# Mutations in a minibinder against a DUF29 family protein

The target is a DUF29 family protein from Cyanophyceae.

Target sequence: MEELLELKTLLLKGDIKGSLAIVEDLEDMSKNGIISAIRSYAVILLFHLIKQQAENRTTRSWDVSIRNSVREIKRKNKRRKAGGYYLNNDELRETLEEAYLNALDEASLEVAEGRYEPEEIETKINKEQIIDNAFLLIQ

Starting binder sequence: SSAEAEQNFSNAAVALADILRQAYRRQQLMERAERLLAKAGPSESEKRKWLQKRIARLQREIKSKMKLAGEGFQPLLDAANQ

The predicted pose of the binder on its target:
């Protein structure tokens, strides 16, 4: 497949953006592309909830991002014609659990201008409370 | 089976996309930190030191994620050949 040859070339060059563009096209062709999109928004949601708790504050921008992420998770998870959902409540919670470490990594890049490692951020937050809050927002 | 091959390909593509998104995010942050470092004056030594440390961390993480991305190519190719 010629796309895979181009992808290999871009990976060897270290061309991150070009490589991602090809792989996202491949990803979009399946049910797993929908689930991957839900997980990406779950990372964004948890990321902002972690920042709010770690810094004991919020901003208008963070509130907008939280609302948008919740909306997009609900929208992507809803089957349009067949009815029902791609992920049930147990699978949604599992998705949040899987997204947590990526969200923590991302928060460590921004909380206090990136001064804290992920382990240090964890001393400032309650993981279970953050996951519980996210779950209540997206169910 | 053909259904298994399609699932393996999809799983490999999702995993590789996730790694590349993480690398891309870090590249963007690193480029911003580099711009800030270029603008920081000599009297801003603590800011410059912090930015240098941040850039070094981001470089290490990009390198690690691109190594994983390179390793993720073979499962994708293998699934495509089934």
């Amino acid at each position: 497949m010629e796309e895979l040859l181009e992808l290999k070339t871009l990976l060897l060059k270290g061309d991150i953006k070009g490589s991602l563009a090809i792989v996202e096209d491949l990803e979009d062709m399946s049910k797993n592309g929908i689930i991957s999109a839900i997980r990406s928004y779950a990372v964004i949601l948890l990321f902002h909830l972690i920042k709010q708790q770690a810094e004991n504050r919020t901003t208008r921008s963070w509130d907008v991002s939280i609302r948008n992420s919740v909306r997009e998770i609900k929208r992507k998870n809803k089957r349009r014609k067949a009815g029902g959902y791609y992920l049930n409540n147990d699978e949604l919670r599992e998705t949040l659990e899987e997204a947590y470490l990526n969200a923590l990594d991302e928060a460590s890049l921004e909380v206090a201008e990136g001064r804290y490692e992920p382990e240090e951020i964890e001393t400032k937050i309650n993981k279970e409370q953050i996951i519980d809050n996210a779950f209540l927002l997206i169910q | 089976s053909s259904a298994e091959a399609e699932q393996n390909f999809s799983n490999a593509a999702v995993a590789l996309a996730d790694i590349l998104r993480q690398a891309y995010r870090r590249q963007q942050l690193m480029e911003r930190a580099e711009r800030l470092l270029a603008k920081a004056g000599p009297s801003e030594s603590e800011k410059r030191k912090w930015l240098q440390k941040r850039i070094a961390r981001l470089q290490r993480e990009i390198k690690s994620k691109m190594k994983l991305a390179g390793e993720g190519f073979q499962p994708l190719l293998d699934a495509a050949n089934q």

All structures here are predicted, and every binding outcome is computed from their interfaces rather than measured.

## Round 1: F73Y

F73, in the binder's second helix, rests against target L4, L7, K8 and L11. With F73Y, the modelled interaction is essentially unchanged, so the starting sequence remains the working design. Tyrosine keeps that packing and adds a hydrogen bond to the backbone of target L4. The bond may only repay the cost of taking the hydroxyl out of water.

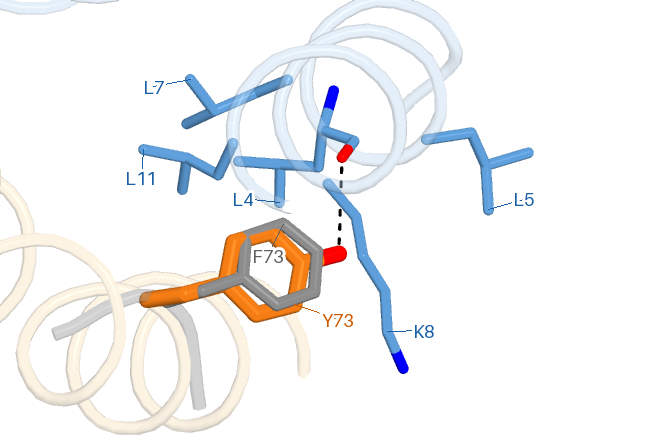
F73Y beside target L4, L5, L7, K8 and L11, with the old side chain gray, the new one orange and target residues blue. Dashes in these pictures mark polar contacts in a single prediction; the description keeps to bonds found in a majority of the models.

## Round 2: A17R and Q22M

Both mutations fall in the first helix, where A17 grazes target L20, V23 and E27, and Q22 grazes target N102. The modelled interaction gets weaker, and the pair is dropped.

R17 lies against target E24 and forms a salt bridge with E27, while M22 finds no lasting partner. Binder R21 loses its own bridge to that glutamate, and binder A13 and V14 lose packing. The long arginine may displace existing contacts more than it adds new ones.

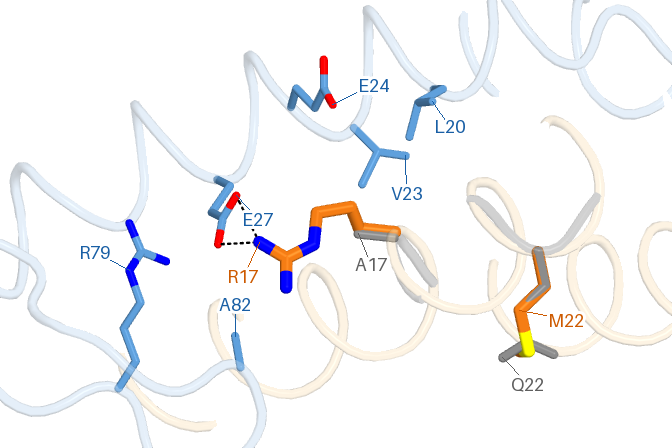
A17R and Q22M with target L20, V23, E24, E27, R79 and A82, the old binder laid onto the new pose.

## Round 3: A13V, W50F and F73Y

A13, in the first helix, touches target L26. W50, in the second, lies against target E113 and R115 and hydrogen-bonds to the E113 backbone, while F73 covers target L4, L7, K8 and L11. Together the mutations strengthen the modelled interaction, and this becomes the working design.

V13 reaches target E27 as well as L26, and Y73 again bonds to the L4 backbone. F50 keeps only the packing on target E113, whose backbone now bonds to binder R54. Binder R26 gains a salt bridge to target D105. Since F73Y alone made little difference, the gain probably involves the other mutations, perhaps through a snugger fit of valine, but neither is isolated.

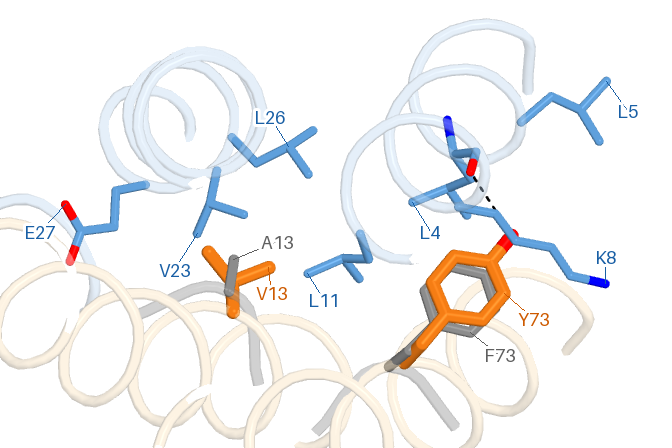
F73Y and A13V with target L4, L5, K8, L11, V23, L26 and E27.

## Round 4: E61Q and L76N

In the second helix, E61 only brushes target L109, and L76 sits against target L4. The result is a weaker modelled interaction, and the working design stands. Neither Q61 nor N76 holds a contact, and binder Y73 stops packing against target L4, although binder F9 moves there from M1. Polar asparagine is plausibly a poor cover for this leucine, though E61Q may contribute.

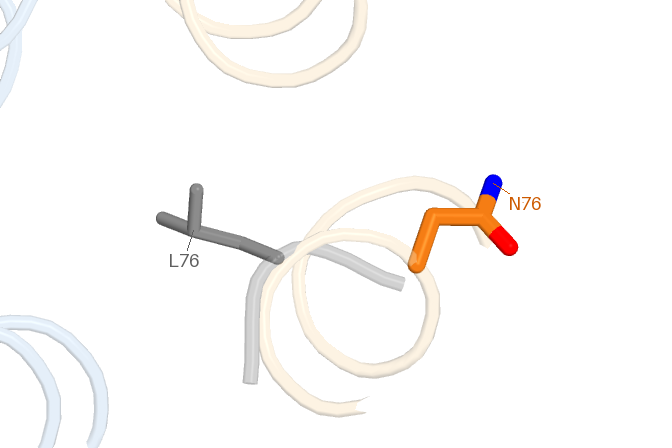
L76N, with the old binder laid onto the new pose and no target residue near enough to draw.

## Round 5: A17Y, D18Y and Q22W

Aromatic rings replace A17, which touches target E27, and D18 and Q22, which skim target N102 and E106 respectively. The modelled interaction gets much weaker, and all are discarded.

Y17 meets target L20, V23 and E24, Y18 meets R39, and both hydrogen-bond to target S40. W22 lies on target V43, N102 and E106, bonding to N102. Binder R21, however, loses its packing on target L20 and its salt bridges to E24 and E27. The rings appear to crowd out an arginine worth more than their own contacts.

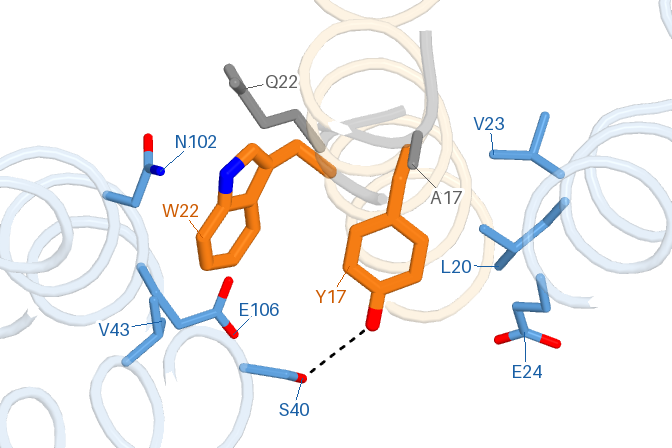
A17Y and Q22W with target L20, V23, E24, S40, V43, N102 and E106.

## Round 6: P75V

P75, in the second helix, has no persistent contact with the target. Valine leaves the modelled interaction about level and is not kept. It stays clear of the target too, which probably explains the indifference. Elsewhere, binder R57 and R60 pick up target Y116 and E117, while binder R26 releases D105.

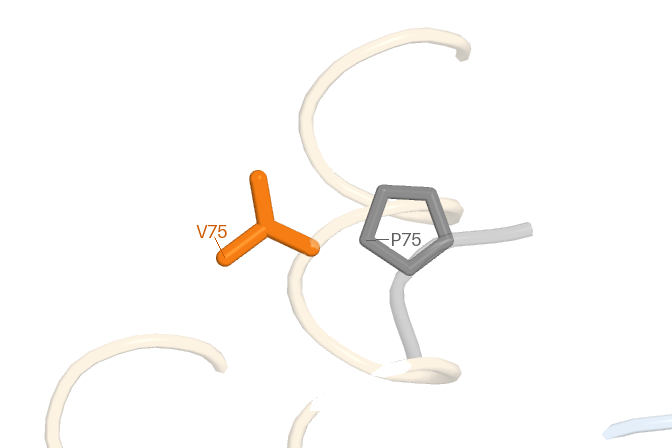
P75V, with no target residue close enough to be shown.

## Round 7: R21L, L36F and E61A

Binder R21 lies against target L20 and S40 and forms salt bridges with E24 and E27. Binder L36 has no regular partner, and E61 grazes target L109. This combination weakens the modelled interaction and is set aside.

L21 hardly reaches target L20, and F36 and A61 hold no contacts. The pose shifts, with binder R25 losing its bridges to target E106 and E110, and binder S10 its bond to N32. Leucine cannot pair with glutamates, so losing the arginine is the likeliest cause.

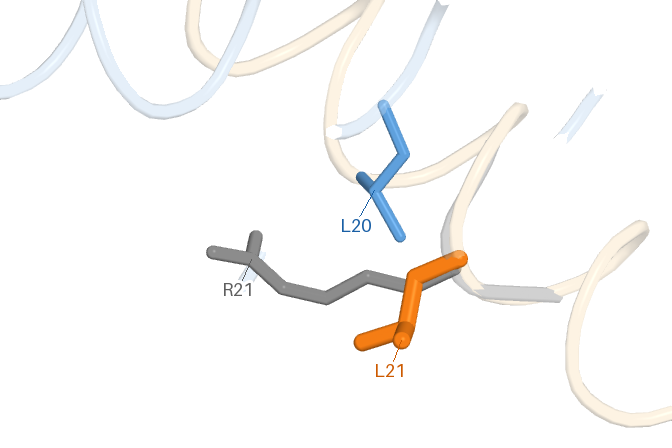
R21L near target L20, with the old binder superimposed on the new pose.

## Round 8: Q7E, L20Q and R25K

Along the first helix, Q7 brushes target N32, and L20 nestles against target S19, L20 and V23. Binder R25 touches target F47 and bridges E106 and E110, close to the like-charged K51. A far weaker modelled interaction follows, and the working design is retained.

Q20 hydrogen-bonds to target S19 but leaves V23, and K25 keeps only the E110 bridge. E7 stays marginal, while binder S10 loses its bond to target N32. An amide in a largely nonpolar patch and a shorter cation are both plausible costs.

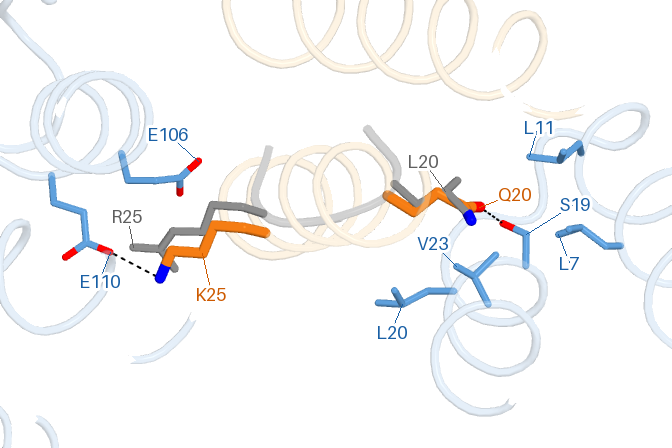
L20Q and R25K with target L7, L11, S19, L20, V23, E106 and E110.

## Round 9: Q7E and Y73Q

Q7 lies at the fringe by target N32, whereas Y73 covers target L4, L7, K8 and L11 and bonds to the L4 backbone. The modelled interaction weakens, so neither mutation is carried forward. E7 makes no lasting contact. Q73 preserves the hydrogen bond but no longer packs against target L4, which binder L77 now touches. As in round 1, the ring seems to matter more than the bond, although Q7E could share the blame.

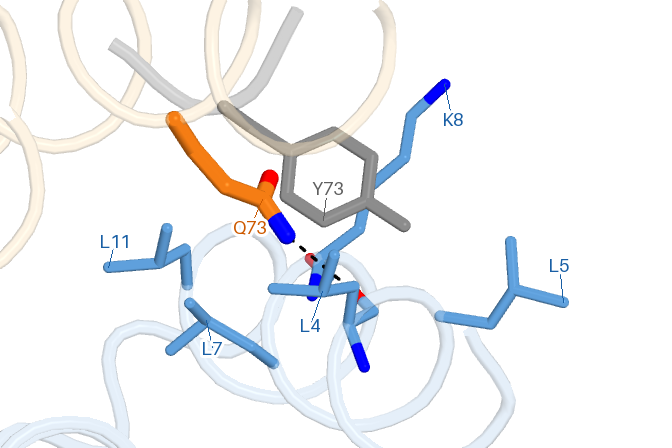
Y73Q with target L4, L5, L7, K8 and L11.

## Round 10: L29K

L29, in the first helix, leans on target L109 and E110. Lysine makes no appreciable difference to the modelled interaction, and the working design keeps leucine. K29 retains the packing and forms salt bridges with target E106 and E110, but binder R25 loses its E110 bridge and binder R54 its bond to the E113 backbone. The new charge seems largely to compete for an existing partner.

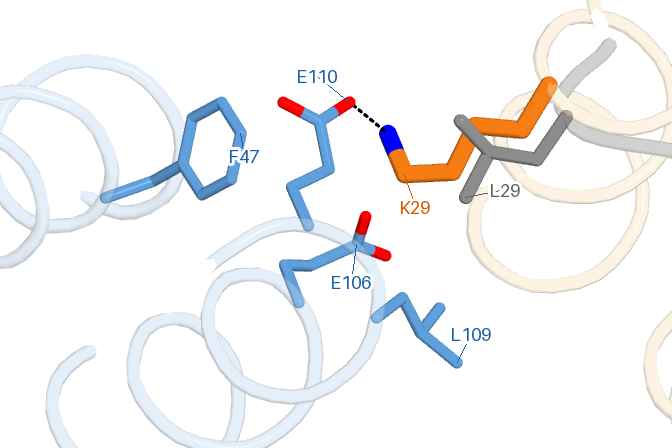
L29K with target F47, E106, L109 and E110.

## Round 11: A3E and Q22V

A3, near the binder's N terminus, has no settled contact, and Q22 just reaches target E106. Here the modelled interaction gets stronger, and both mutations enter the working design. Neither new side chain engages the target consistently, and binder R26 loses its bridge to target D105, so the contacts do not explain the gain.

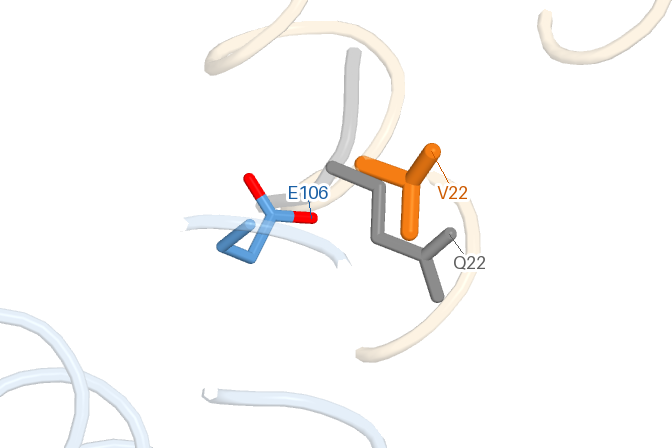
Q22V with target E106.

## Round 12: L20F, A23P and R26G

Binder L20 sits on target S19, L20 and V23, and binder A23 on target I16. Binder R26 bridges target E106 and touches L109. The modelled interaction becomes much weaker, and the set is rejected. The binder cannot be placed reliably, so no new contacts can be assigned. Proline and glycine both destabilize helices and may disrupt the main binding helix, while phenylalanine may be too bulky.

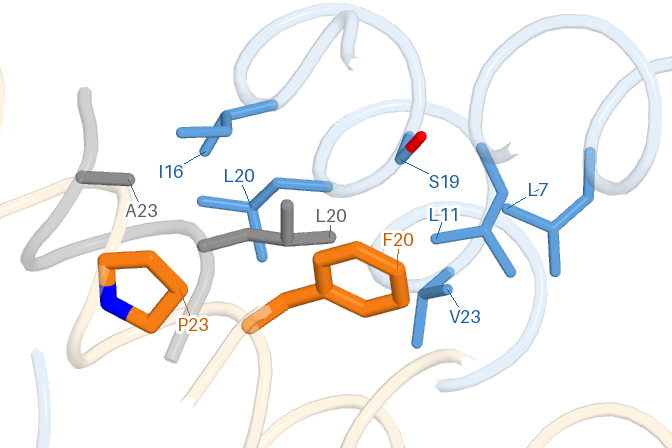
L20F and A23P with target L7, L11, I16, S19, L20 and V23.

## Round 13: L16M, R26Y and Y73E

Binder L16 touches target V23, and binder R26 contacts target E106 and L109. Binder Y73 spans target L4, L7, K8 and L11. These mutations greatly weaken the modelled interaction, leaving the working design as it was.

M16 extends to target L7 and L11, but E73 retains only K8. Y26 keeps target L109 without the E106 salt bridge, and binder R25 lets go of target F47 and E110. A carboxylate among leucines and the loss of charge pairing probably outweigh any benefit from methionine.

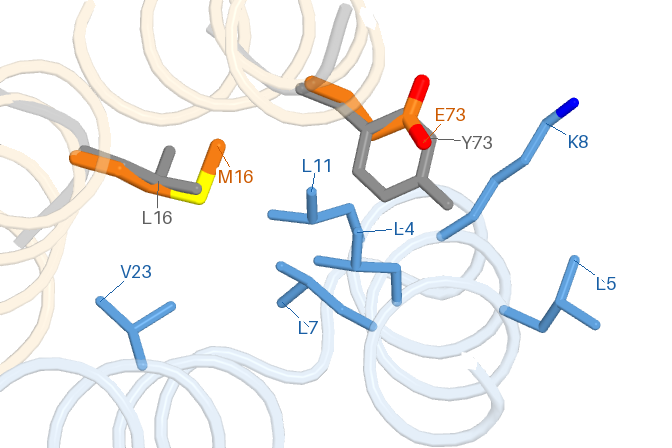
Y73E and L16M with target L4, L5, L7, K8, L11 and V23.

## Round 14: A23L, R25A and F50A

Binder A23 touches target I16, binder R25 contacts target F47, E106 and E110, and binder F50 lies against target E113 and R115. The modelled interaction comes out weaker, and the mutations are not adopted. L23 still reaches only target I16, while A25 and A50 scarcely meet E106 and E113. Binder N11, L29 and R54 also lose contacts. Both truncations likely loosen the hold on this acidic region.

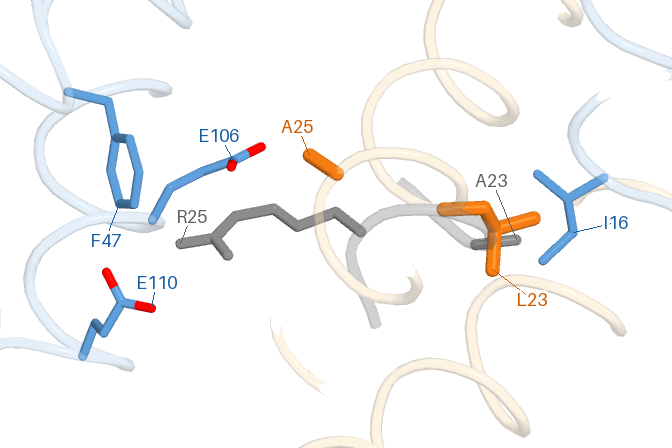
R25A and A23L with target I16, F47, E106 and E110.

## Round 15: Y24L, L36Q and F50R

Binder Y24 spreads over target I16, K17 and L20. In the current working design, binder L36 touches target E113, and F50 touches E113 and R115. With these mutations the modelled interaction gets weaker, so they are dropped.

L24 keeps only target I16, and Q36 disengages. R50 gains a salt bridge to target E113 but sits near the positive R115, and binder R54 loses its bond to the E113 backbone. Reduced packing and charge repulsion could each contribute.

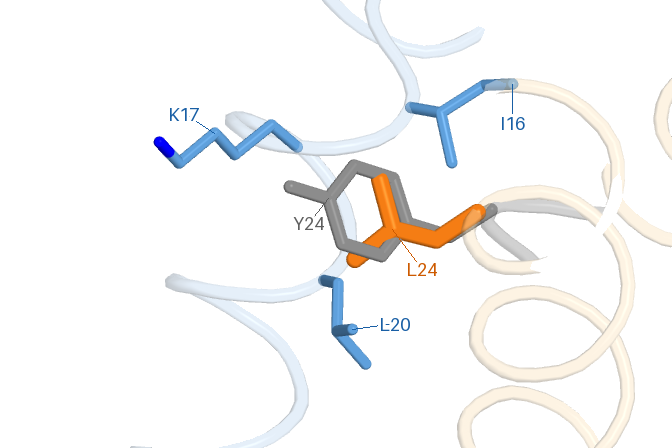
Y24L with target I16, K17 and L20.

## Round 16: L20P and Q27L

In the first helix, L20 rests on target S19, L20 and V23, and Q27 on target I16. The pair makes the modelled interaction far weaker and is discarded. The prediction yields no trustworthy binding arrangement. Proline lacks a backbone NH and probably distorts the helix at the heart of the interface, leaving the effect of Q27L unknown.

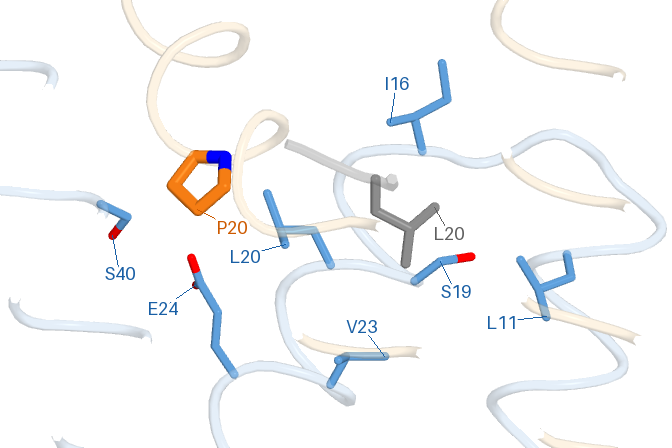
L20P laid onto the earlier design's pose, with target L11, I16, S19, L20, V23, E24 and S40.

## Round 17: Q52E

Q52, in the second helix, makes no sustained contact with the target. Glutamate gives a stronger modelled interaction and joins the working design. E52 does not engage the target either, so contacts offer no explanation. An indirect effect on this lysine- and arginine-rich helix is conceivable.

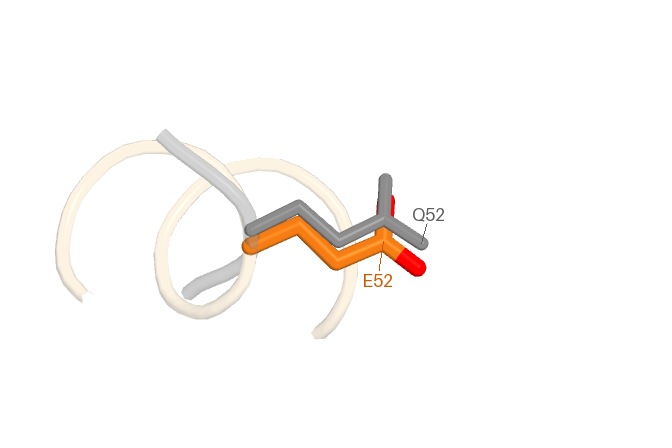
Q52E, with no target residue within drawing range.

## The resulting design

The best design overall carries A3E, A13V, Q22V, W50F, Q52E and F73Y. Its modelled interaction is much stronger than the starting design's, and its interface is predicted with confidence.

Final binder sequence: SSEEAEQNFSNAVVALADILRVAYRRQQLMERAERLLAKAGPSESEKRKFLEKRIARLQREIKSKMKLAGEGYQPLLDAANQ

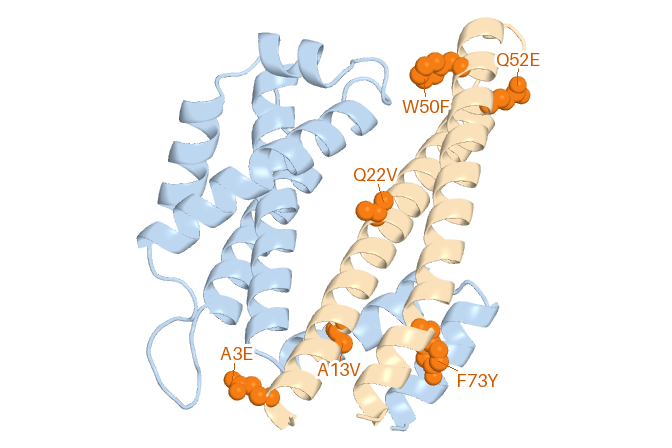
The whole final complex, with the target pale blue, the binder pale orange and side chains that differ from the start as orange spheres.

## What the predictions favor for this target

The predictions favor an unbroken first helix laying nonpolar side chains along the target. Binder F9 and V13 meet target L26, binder L16 and L20 cover target V23, and binder A23 and Y24 cover target I16. Binder S10 and N11 add hydrogen bonds to target N32. From the second helix, an aromatic ring at position 73 and leucine at 76 suit the patch around target L4, and phenylalanine at 50 suits target E113 and R115.

The target's acidic patches favor arginines: binder R21 for target E24 and E27, R25 for E110, and R26 for E106. Extra salt bridges bring no evident predicted gain when they take a neighbor's partner.

Most mutations were tested in groups, so warnings about single positions are inferences. The predictions argue against bulk at binder position 17, glutamine or glutamate at 73, polar residues at 20 and 76, removal of those arginines, and proline or glycine within the binding helix. Positions away from the interface can also matter, as Q52E shows, for reasons the modelled contacts leave open.